A proline, flanked by a serine and a glutamate, sits in a helix on the surface of the target, a rhodanese-like domain-containing protein from Hymenobacter. The binder facing it is an 87-residue helical minibinder. Nothing here is measured: the structures are predicted, and every verdict on binding is inferred from them.

Target sequence: MKNYALLLLAGLATACNQSAPQTPAAVSSAPAATADTPAATADAPAQTAAPATIDVAKAKELLKQPGTQVLDVRTSPEYMLGHLPQAKNLNVNSDDFAQQVAQLDTSKTYVVYCGSGVRSAKAAEQMAQKGFHHVVNGGGYGDLK

Starting binder: SRRRRRRRRLRREIQEMIERIMRYAEKNGMSEEERRKEKRLMEEFVKDNVNEGTSEEKLEWILQVLVVFYLMVKKKIRRKKRRRRNQ

The two are predicted to dock like this:
Amino acid sequence: MKNYALLLLAGLATACNQSAPQTPAAVSSAPAATADTPAATADAPAQTAAPATIDVAKAKELLKQPGTQVLDVRTSPEYMLGHLPQAKNLNVNSDDFAQQVAQLDTSKTYVVYCGSGVRSAKAAEQMAQKGFHHVVNGGGYGDLK
Amino acid sequence: SRRRRRRRRLRREIQEMIERIMRYAEKNGMSEEERRKEKRLMEEFVKDNVNEGTSEEKLEWILQVLVVFYLMVKKKIRRKKRRRRNQ
């Protein structure tokens, strides 16, 4: 049991992946042919009909695209012990999660992951409720790394 | 069986680690509000990762995560002590 304390020294100082959040996209380009009921269109024009549903294959495809934003919604200690290289850590169970999400660009595509997919389902649902239309639940870190 | 006893021991060690972290935080002047926040984060992490079928390997990994929690609590306390001395 005492050997697990020695493994932690290597991970202490490597917070290298600062991705600046991009500016929110302007509310632009009115679709010319759309219906006149904009309040009814809040439901997911994206393919994520159930944002909580795990889709590892889609997540892996999106990870290959350079514009995809990656959120690790686990605790900071979990993130420090190993995470996807481009991932930003936003703990879904922290009191600050809603504020952190409010600063994200809703026009971007997001892959969210956690340990098993449960916390990332919670995160994806909360993001969808805040107007994020392109969120994919990638499941667990072990499935994506 | 030996495997069942080992898993029970590891579950006890997980709870004991949380209690050890909380005692350290209290003794070293972390506020009650901050202690409740840290305890909640650790308890939610354990709840999300431990069930009846959790393997010995995963229980050991959970202990590793809790050691990182401990180091972060120590760092927060050291930063506060440094600020107080510099005032």
């Amino acid at each position: 049991m005492k050997n697990y304390a020695l493994l932690l020294l290597a991970g202490l100082a490597t917070a290298c992946n600062q991705s600046a959040p991009q500016t929110p996209a302007a509310v632009s380009s009115a679709p010319a042919a759309t219906a006149d009921t904009p309040a009814a269109t809040a439901d997911a024009p994206a393919q994520t009909a159930a944002p909580a549903t795990i889709d590892v294959a889609k997540a892996k495809e999106l990870l290959k695209q350079p514009g995809t934003q990656v959120l690790d919604v686990r605790t900071s200690p979990e993130y420090m012990l190993g995470h996807l290289p481009q991932a930003k850590n936003l703990n879904v169970n922290s009191d600050d999660f809603a504020q952190q999400v409010a600063q994200l660009d809703t026009s971007k595509t997001y892959v969210v992951y956690c340990g098993s997919g449960v916390r990332s389902a919670k995160a994806a649902e909360q993001m969808a409720q805040k107007g994020f239309h392109h969120v994919v639940n990638g499941g667990g870190y072990g499935d994506l790394k | 069986s030996r495997r069942r006893r080992r898993r029970r021991r590891l579950r006890r060690e997980i709870q004991e680690m949380i209690e050890r972290i909380m005692r350290y935080a209290e003794k070293n002047g972390m506020s009650e509000e901050e202690r409740r926040k840290e305890k909640r984060l650790m308890e939610e992490f354990v709840k999300d990762n431990v069930n009846e079928g959790t393997s010995e390997e995963k229980l050991e990994w959970i202990l590793q995560v809790l050691v990182v929690f401990y180091l972060m609590v120590k760092k927060k306390i050291r930063r506060k002590k440094r600020r107080r001395r510099n005032q």

At the outset, the binder's third helix lies against the target's Pro77 and its neighbors, while its second helix reaches the target's Glu78, Asn93 and Arg119. Each step makes one or two swaps in the baseline, the best binder so far.

## Step 1: Positions 64 and 71

Problem: What do Q64F and L71Q do together?

Solution: The pair ranks worse and is dropped. The binder's Gln64 only grazes the target's Leu8 and Leu81, and neither new residue finds a steady partner. The binder shifts and its Val65 loses the target's Pro77, so hydrophobic packing is given up with no evident return.

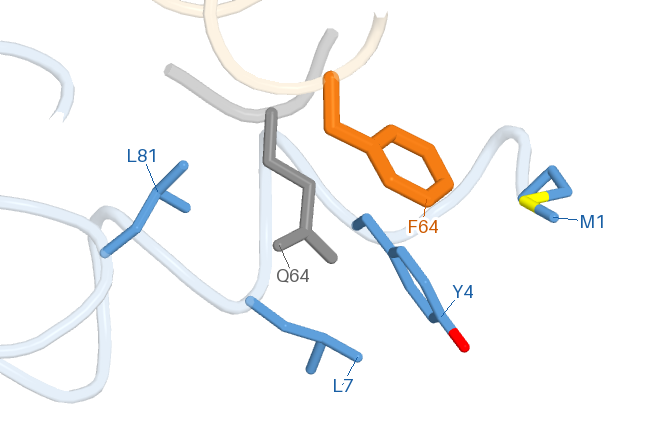
Q64F, with the old side chain gray, the new one orange, and target residues Met1, Tyr4, Leu7 and Leu81 blue. The close-ups each come from a single predicted structure, whose polar contacts are dashed; only those that persist from model to model count as bonds in the text.

## Step 2: Positions 13 and 69

Problem: How does the binder fare with E13D and F69Y?

Solution: It comes out behind in the prediction, and the baseline stays. The binder's Phe69 rests on the target's Thr75 and Pro77, while its Glu13 has no steady contact. The variant cannot be placed confidently. Tyrosine's hydroxyl may be awkward to bury, but the other swap could also matter.

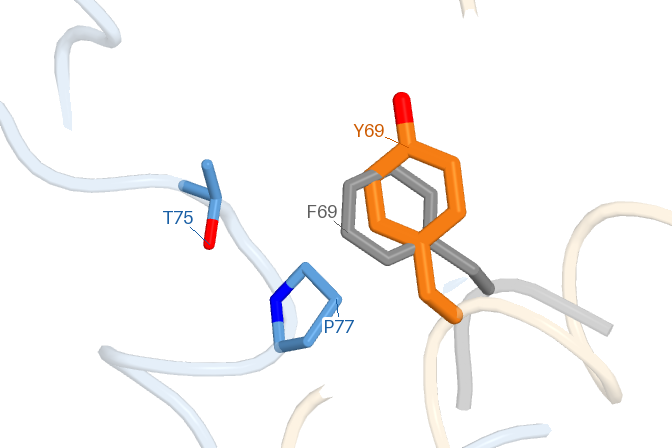
F69Y beside target Thr75 and Pro77.

## Step 3: Position 69

Problem: What happens with F69W?

Solution: The swap is favored by the calculation and joins the baseline. The binder adjusts its position, with Trp69 covering the same target residues as phenylalanine, Thr75 and Pro77. Aromatic faces stack well on proline rings, and the broader indole plausibly covers this one more fully.

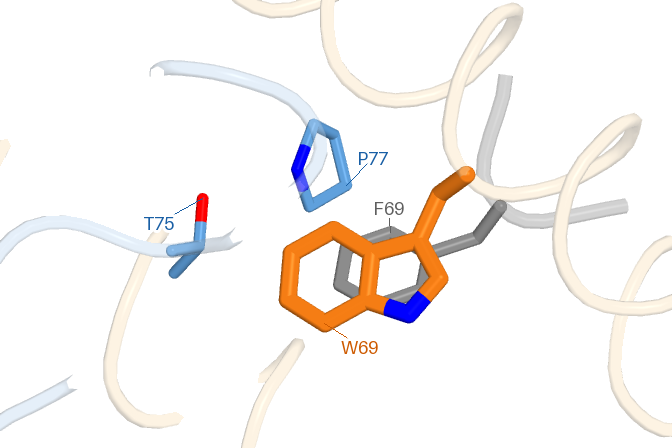
F69W beside target Thr75 and Pro77.

## Step 4: Position 61

Problem: What does W61E do to this baseline?

Solution: It ranks worse, so tryptophan stays. The binder's Trp61 lies against the target's Glu78, whereas glutamate makes no lasting contact and the binder moves. In this setting, nothing appears to make up for the lost packing.

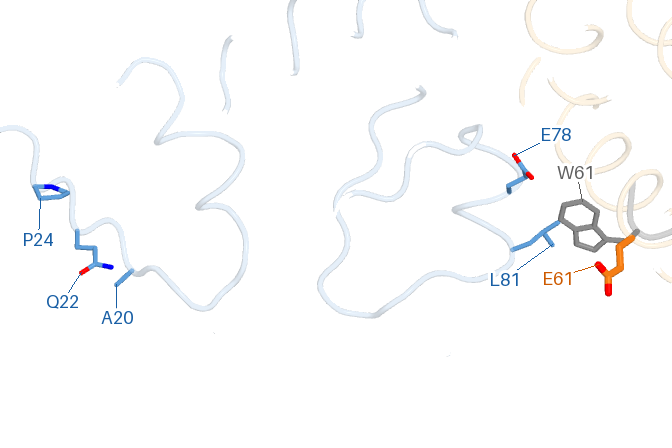
W61E with target residues including Gln22, Glu78 and Leu81.

## Step 5: Positions 58 and 64

Problem: How do K58H and Q64G compare with the baseline?

Solution: They are disfavored by the calculation and set aside. Binder position 58 has no steady partner either way, and position 64 goes from brushing the target's Leu8, Leu12 and Leu81 to brushing Leu81 alone. Such faint contacts explain little, though glycine may loosen the third helix.

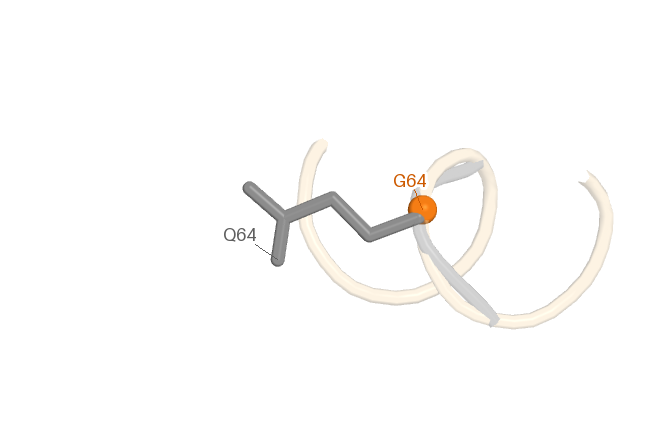
Q64G, with the old binder overlaid on the new pose and no target residue near enough to draw.

## Step 6: Positions 20 and 45

Problem: What follows from R20K with F45R?

Solution: The design ranks far worse and is discarded. The binder's Arg20 has no steady target contact, but its Phe45 presses on the target's Thr75 and Glu78. The variant has no reliable placement. Losing that ring is the likelier cause, although the pair does not isolate it.

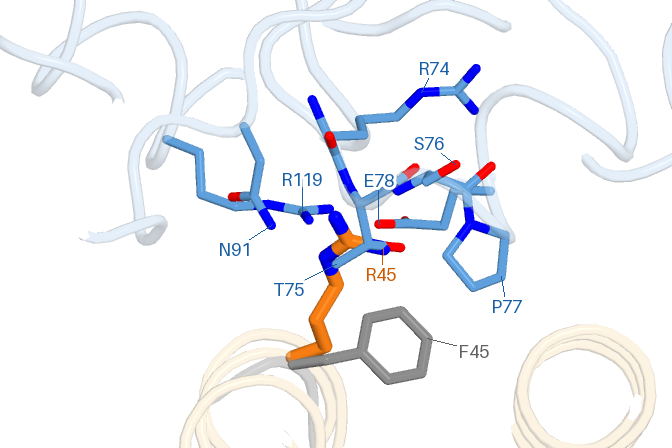
F45R overlaid on the earlier pose, near target Thr75, Pro77, Glu78 and Arg119.

## Step 7: Position 68

Problem: How does V68M fare?

Solution: It comes out behind in the prediction, and valine stays. The binder's Met68 touches the same target residues as Val68: Pro77, Met80 and Leu81. However, the binder shifts, and its Trp61 picks up the target's Ser19. The longer side chain may fit this hydrophobic patch less snugly.

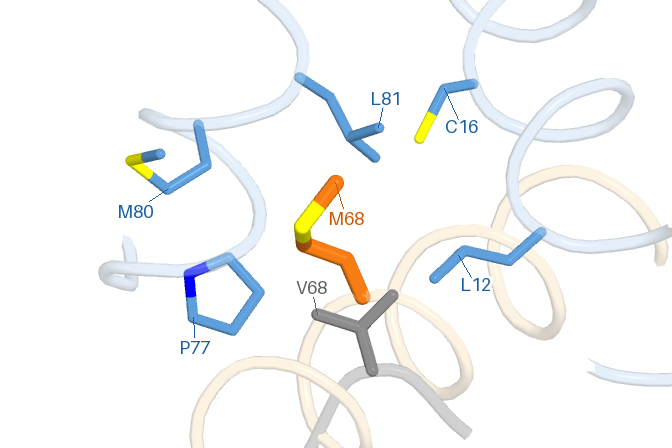
V68M beside target Pro77, Met80 and Leu81.

## Step 8: Positions 58 and 61

Problem: What is the effect of K58E and W61D?

Solution: The pair is strongly disfavored by the calculation and is not kept. The binder moves and loses Trp61's contact with the target's Glu78. Its new Glu58 merely skims the target's Leu12, and Asp61 skims Ala10 and Leu12. Extra negative charge may be unwelcome on a helix facing Glu78.

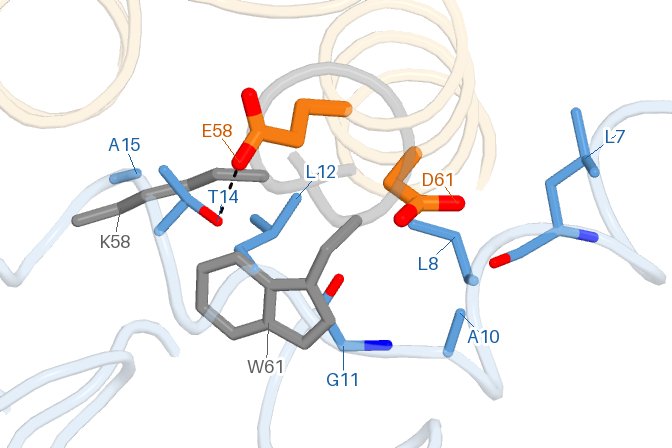
W61D and K58E with target residues including Ala10, Gly11 and Leu12.

## Step 9: Position 68

Problem: What does V68F do?

Solution: It ranks far worse, leaving the baseline unchanged. The binder's Val68 nestles against the target's Pro77, Met80 and Leu81, but with phenylalanine the prediction finds no convincing arrangement. Taken with methionine's result, this suggests the site has little room to spare.

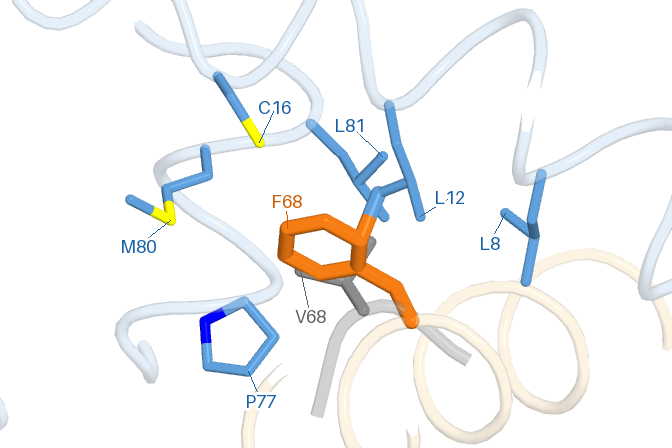
V68F beside target Pro77, Met80 and Leu81.

## Step 10: Positions 49 and 58

Problem: What do N49E and K58R do together?

Solution: They come out ahead in the prediction, and both enter the baseline. The binder's Asn49 only brushes the target's Arg119; in the shifted complex, Glu49 forms a salt bridge with it, despite nearing the target's like-charged Glu78. The binder's Arg58 grazes the target's Gly115, where lysine had no steady contact. The bridge is a plausible explanation, but neither swap is tested alone.

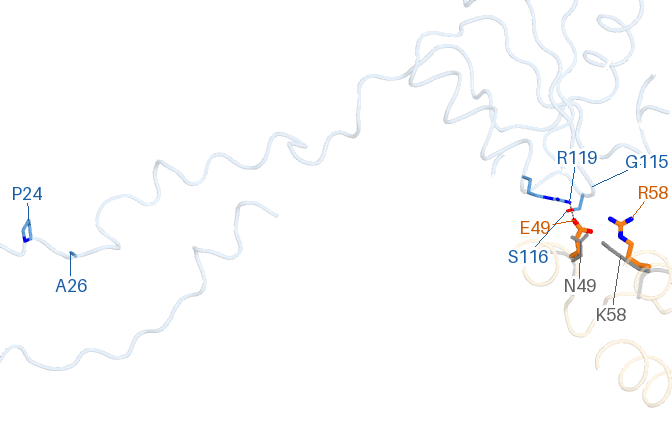
N49E and K58R with target Gly115, Ser116 and Arg119.

## Step 11: Position 65

Problem: How does the binder respond to V65K?

Solution: It falls far behind in the prediction, so valine remains. The binder's Val65 sits against the target's Pro77, Glu78 and Leu81, and the lysine variant cannot be positioned with confidence. Despite the nearby acid, a long, charged side chain probably suits this largely hydrophobic spot poorly.

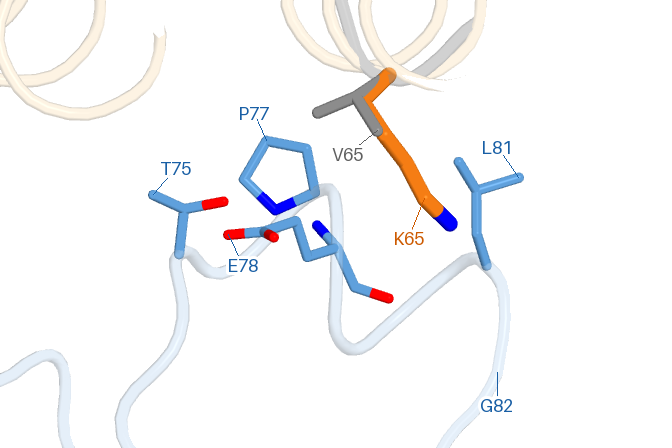
V65K overlaid on the earlier pose, near target Pro77, Glu78 and Leu81.

## Step 12: Positions 40 and 49

Problem: What happens with R40I and E49Q?

Solution: The pair ranks worse and is dropped. The binder's Arg40 forms a salt bridge with the target's Asp95 and a hydrogen bond to the backbone of Asn93; isoleucine makes neither. The binder's Gln49 only skims the target's Glu78 and Arg119, giving up the Arg119 bridge, and its Asp48 loses a hydrogen bond to Asn93. These polar losses probably matter, though their shares are unknown.

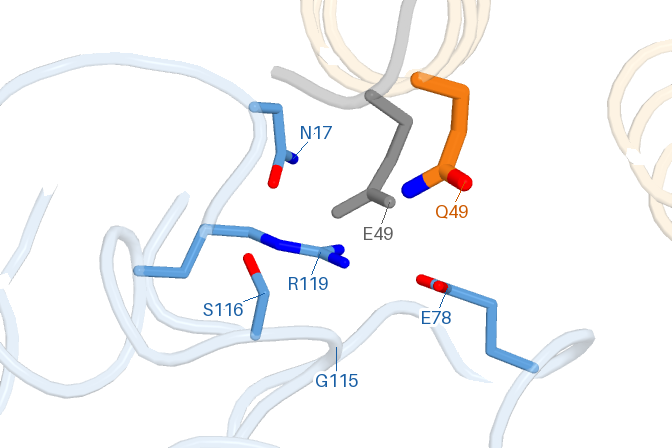
E49Q with target Glu78, Ser116 and Arg119.

## Step 13: Position 41

Problem: How does L41S fare?

Solution: The swap is disfavored by the calculation, and leucine stays. The binder's Leu41 leans on the target's Asn93, while the short serine has no steady contact. The binder's Arg40 also loses its hydrogen bond to Asn93's backbone, suggesting that leucine helps hold this target loop against the second helix.

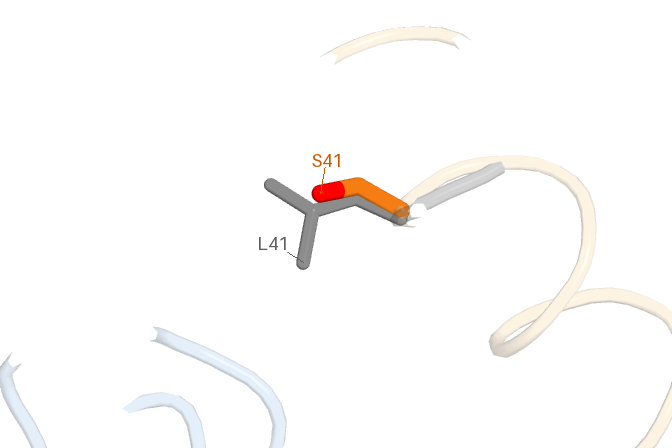
L41S, with the old binder overlaid on the new pose and no target residue near enough to draw.

## Step 14: Positions 61 and 68

Problem: What comes of combining W61K and V68M?

Solution: The combination ranks worse and is not kept. The binder's Lys61 loses tryptophan's contact with the target's Glu78 and forms no salt bridge in its place. Its Met68 keeps the target's Pro77 and Leu81 but misses Met80. Either loss could contribute.

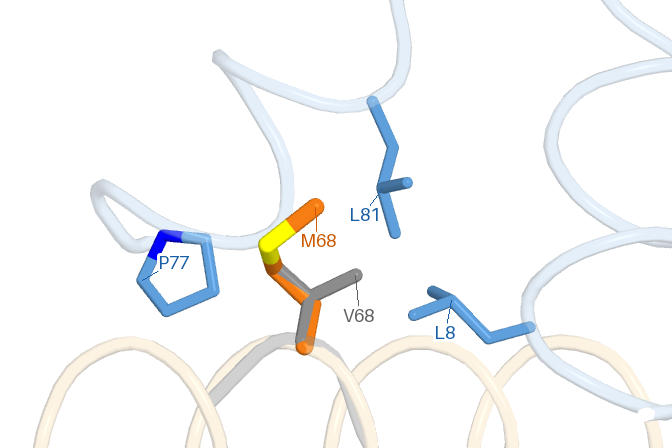
V68M near target Leu8, Pro77 and Leu81, with the old binder overlaid on the new pose.

## Step 15: Position 45

Problem: What does F45A do?

Solution: It is heavily disfavored by the calculation, so phenylalanine remains. The binder's Phe45 covers the target's Thr75 and Glu78, whereas alanine hardly reaches Thr75 and Arg119. The binder shifts and its Met72 leaves the target's Ser76. This single swap suggests the ring is an anchor, consistent with step 6.

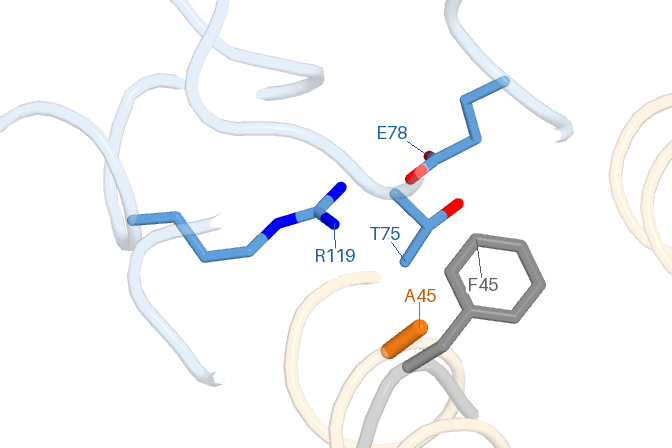
F45A with target Thr75, Glu78 and Arg119.

## Step 16: Position 61

Problem: What does W61E do now that the binder carries Glu49 and Arg58?

Solution: It ranks better and joins the baseline. As in step 4, the binder loses Trp61's packing on the target's Glu78, and Glu61 has no steady target partner. This time, the binder shifts and its Arg58 forms a salt bridge with Glu78. Glutamate may help indirectly by clearing the way for arginine, which would explain why the same swap can give opposite results.

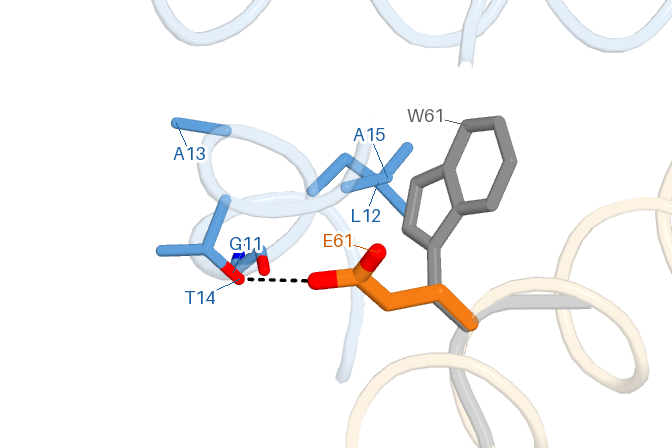
W61E near target Gly11, Leu12 and Thr14, with the old binder overlaid on the new pose.

## Step 17: Positions 61 and 68

Problem: How do E61I and V68L compare with the baseline?

Solution: They come out behind in the prediction and are set aside. The binder's Ile61 gains packing on the target's Gly11, Leu12 and Thr14, but its Arg58 loses the bridge to the target's Glu78. Its Leu68 retains the target's Pro77 and Leu81 without Met80. The added contacts apparently fail to repay these losses.

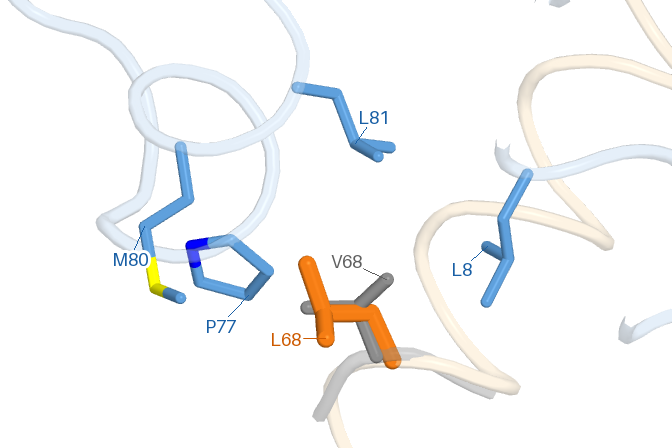
V68L with target Pro77, Met80 and Leu81.

## Step 18: Position 64

Problem: What is the effect of Q64M?

Solution: It ranks about level, so the baseline stands. The binder's Met64 settles against the target's Leu81, which glutamine only brushes, but the binder shifts and its Val65 loses the target's Pro77. The gain and loss may cancel.

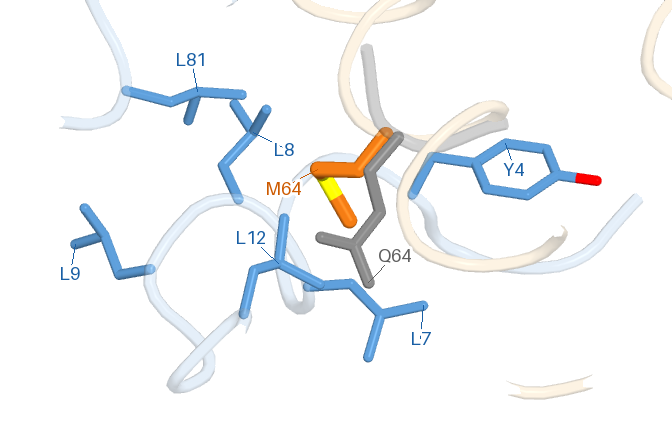
Q64M with target residues including Leu8, Leu12 and Leu81.

## What the target wants

The best design carries N49E, K58R, W61E and F69W. It ranks far better than the start, and its interface is predicted with confidence.

Final binder: SRRRRRRRRLRREIQEMIERIMRYAEKNGMSEEERRKEKRLMEEFVKDEVNEGTSEERLEEILQVLVVWYLMVKKKIRRKKRRRRNQ

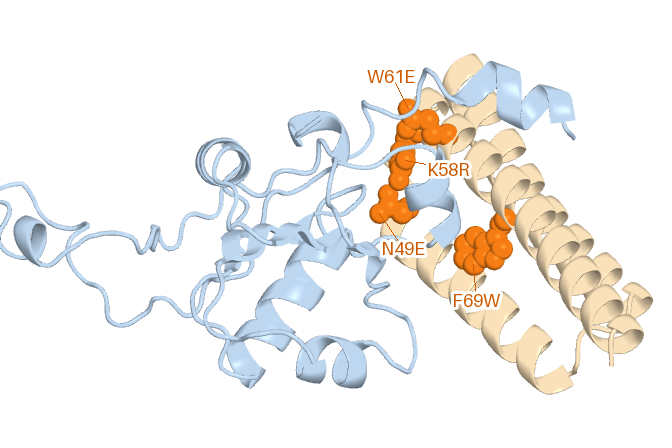
The final complex, with the target pale blue, the binder pale orange, and side chains changed from the start as orange spheres.

The predictions favor close hydrophobic packing around the target's Pro77. On the binder, that means compact valines at 65 and 68, which also reach the target's Leu81, and aromatic rings at 45 and 69, both covering the target's Thr75. Tryptophan beats phenylalanine at 69. The binder's Met72 extends the patch and its Val67 meets the target's Tyr4, though neither is varied.

Around this core, the predictions favor complementary charges. The binder's Arg40 pairs with the target's Asp95, Asp48 with Lys122, Glu49 with Arg119, and Arg58 with Glu78, despite Arg58 lying near the target's Arg119. Glu49 also hydrogen-bonds to the target's Ser116, while the binder's Arg40, Leu41, Glu44 and Asp48 gather around the target's Asn93. Glutamate at binder position 61 is favored only once Glu49 and Arg58 are present.

The calculation argues against enlarging binder position 68, putting lysine at 65, removing the ring at 45, or shrinking 41 to serine. It also gives no reward for new hydrophobic contacts at 61 or 64 when they come at the expense of contacts with the target's Glu78 or Pro77.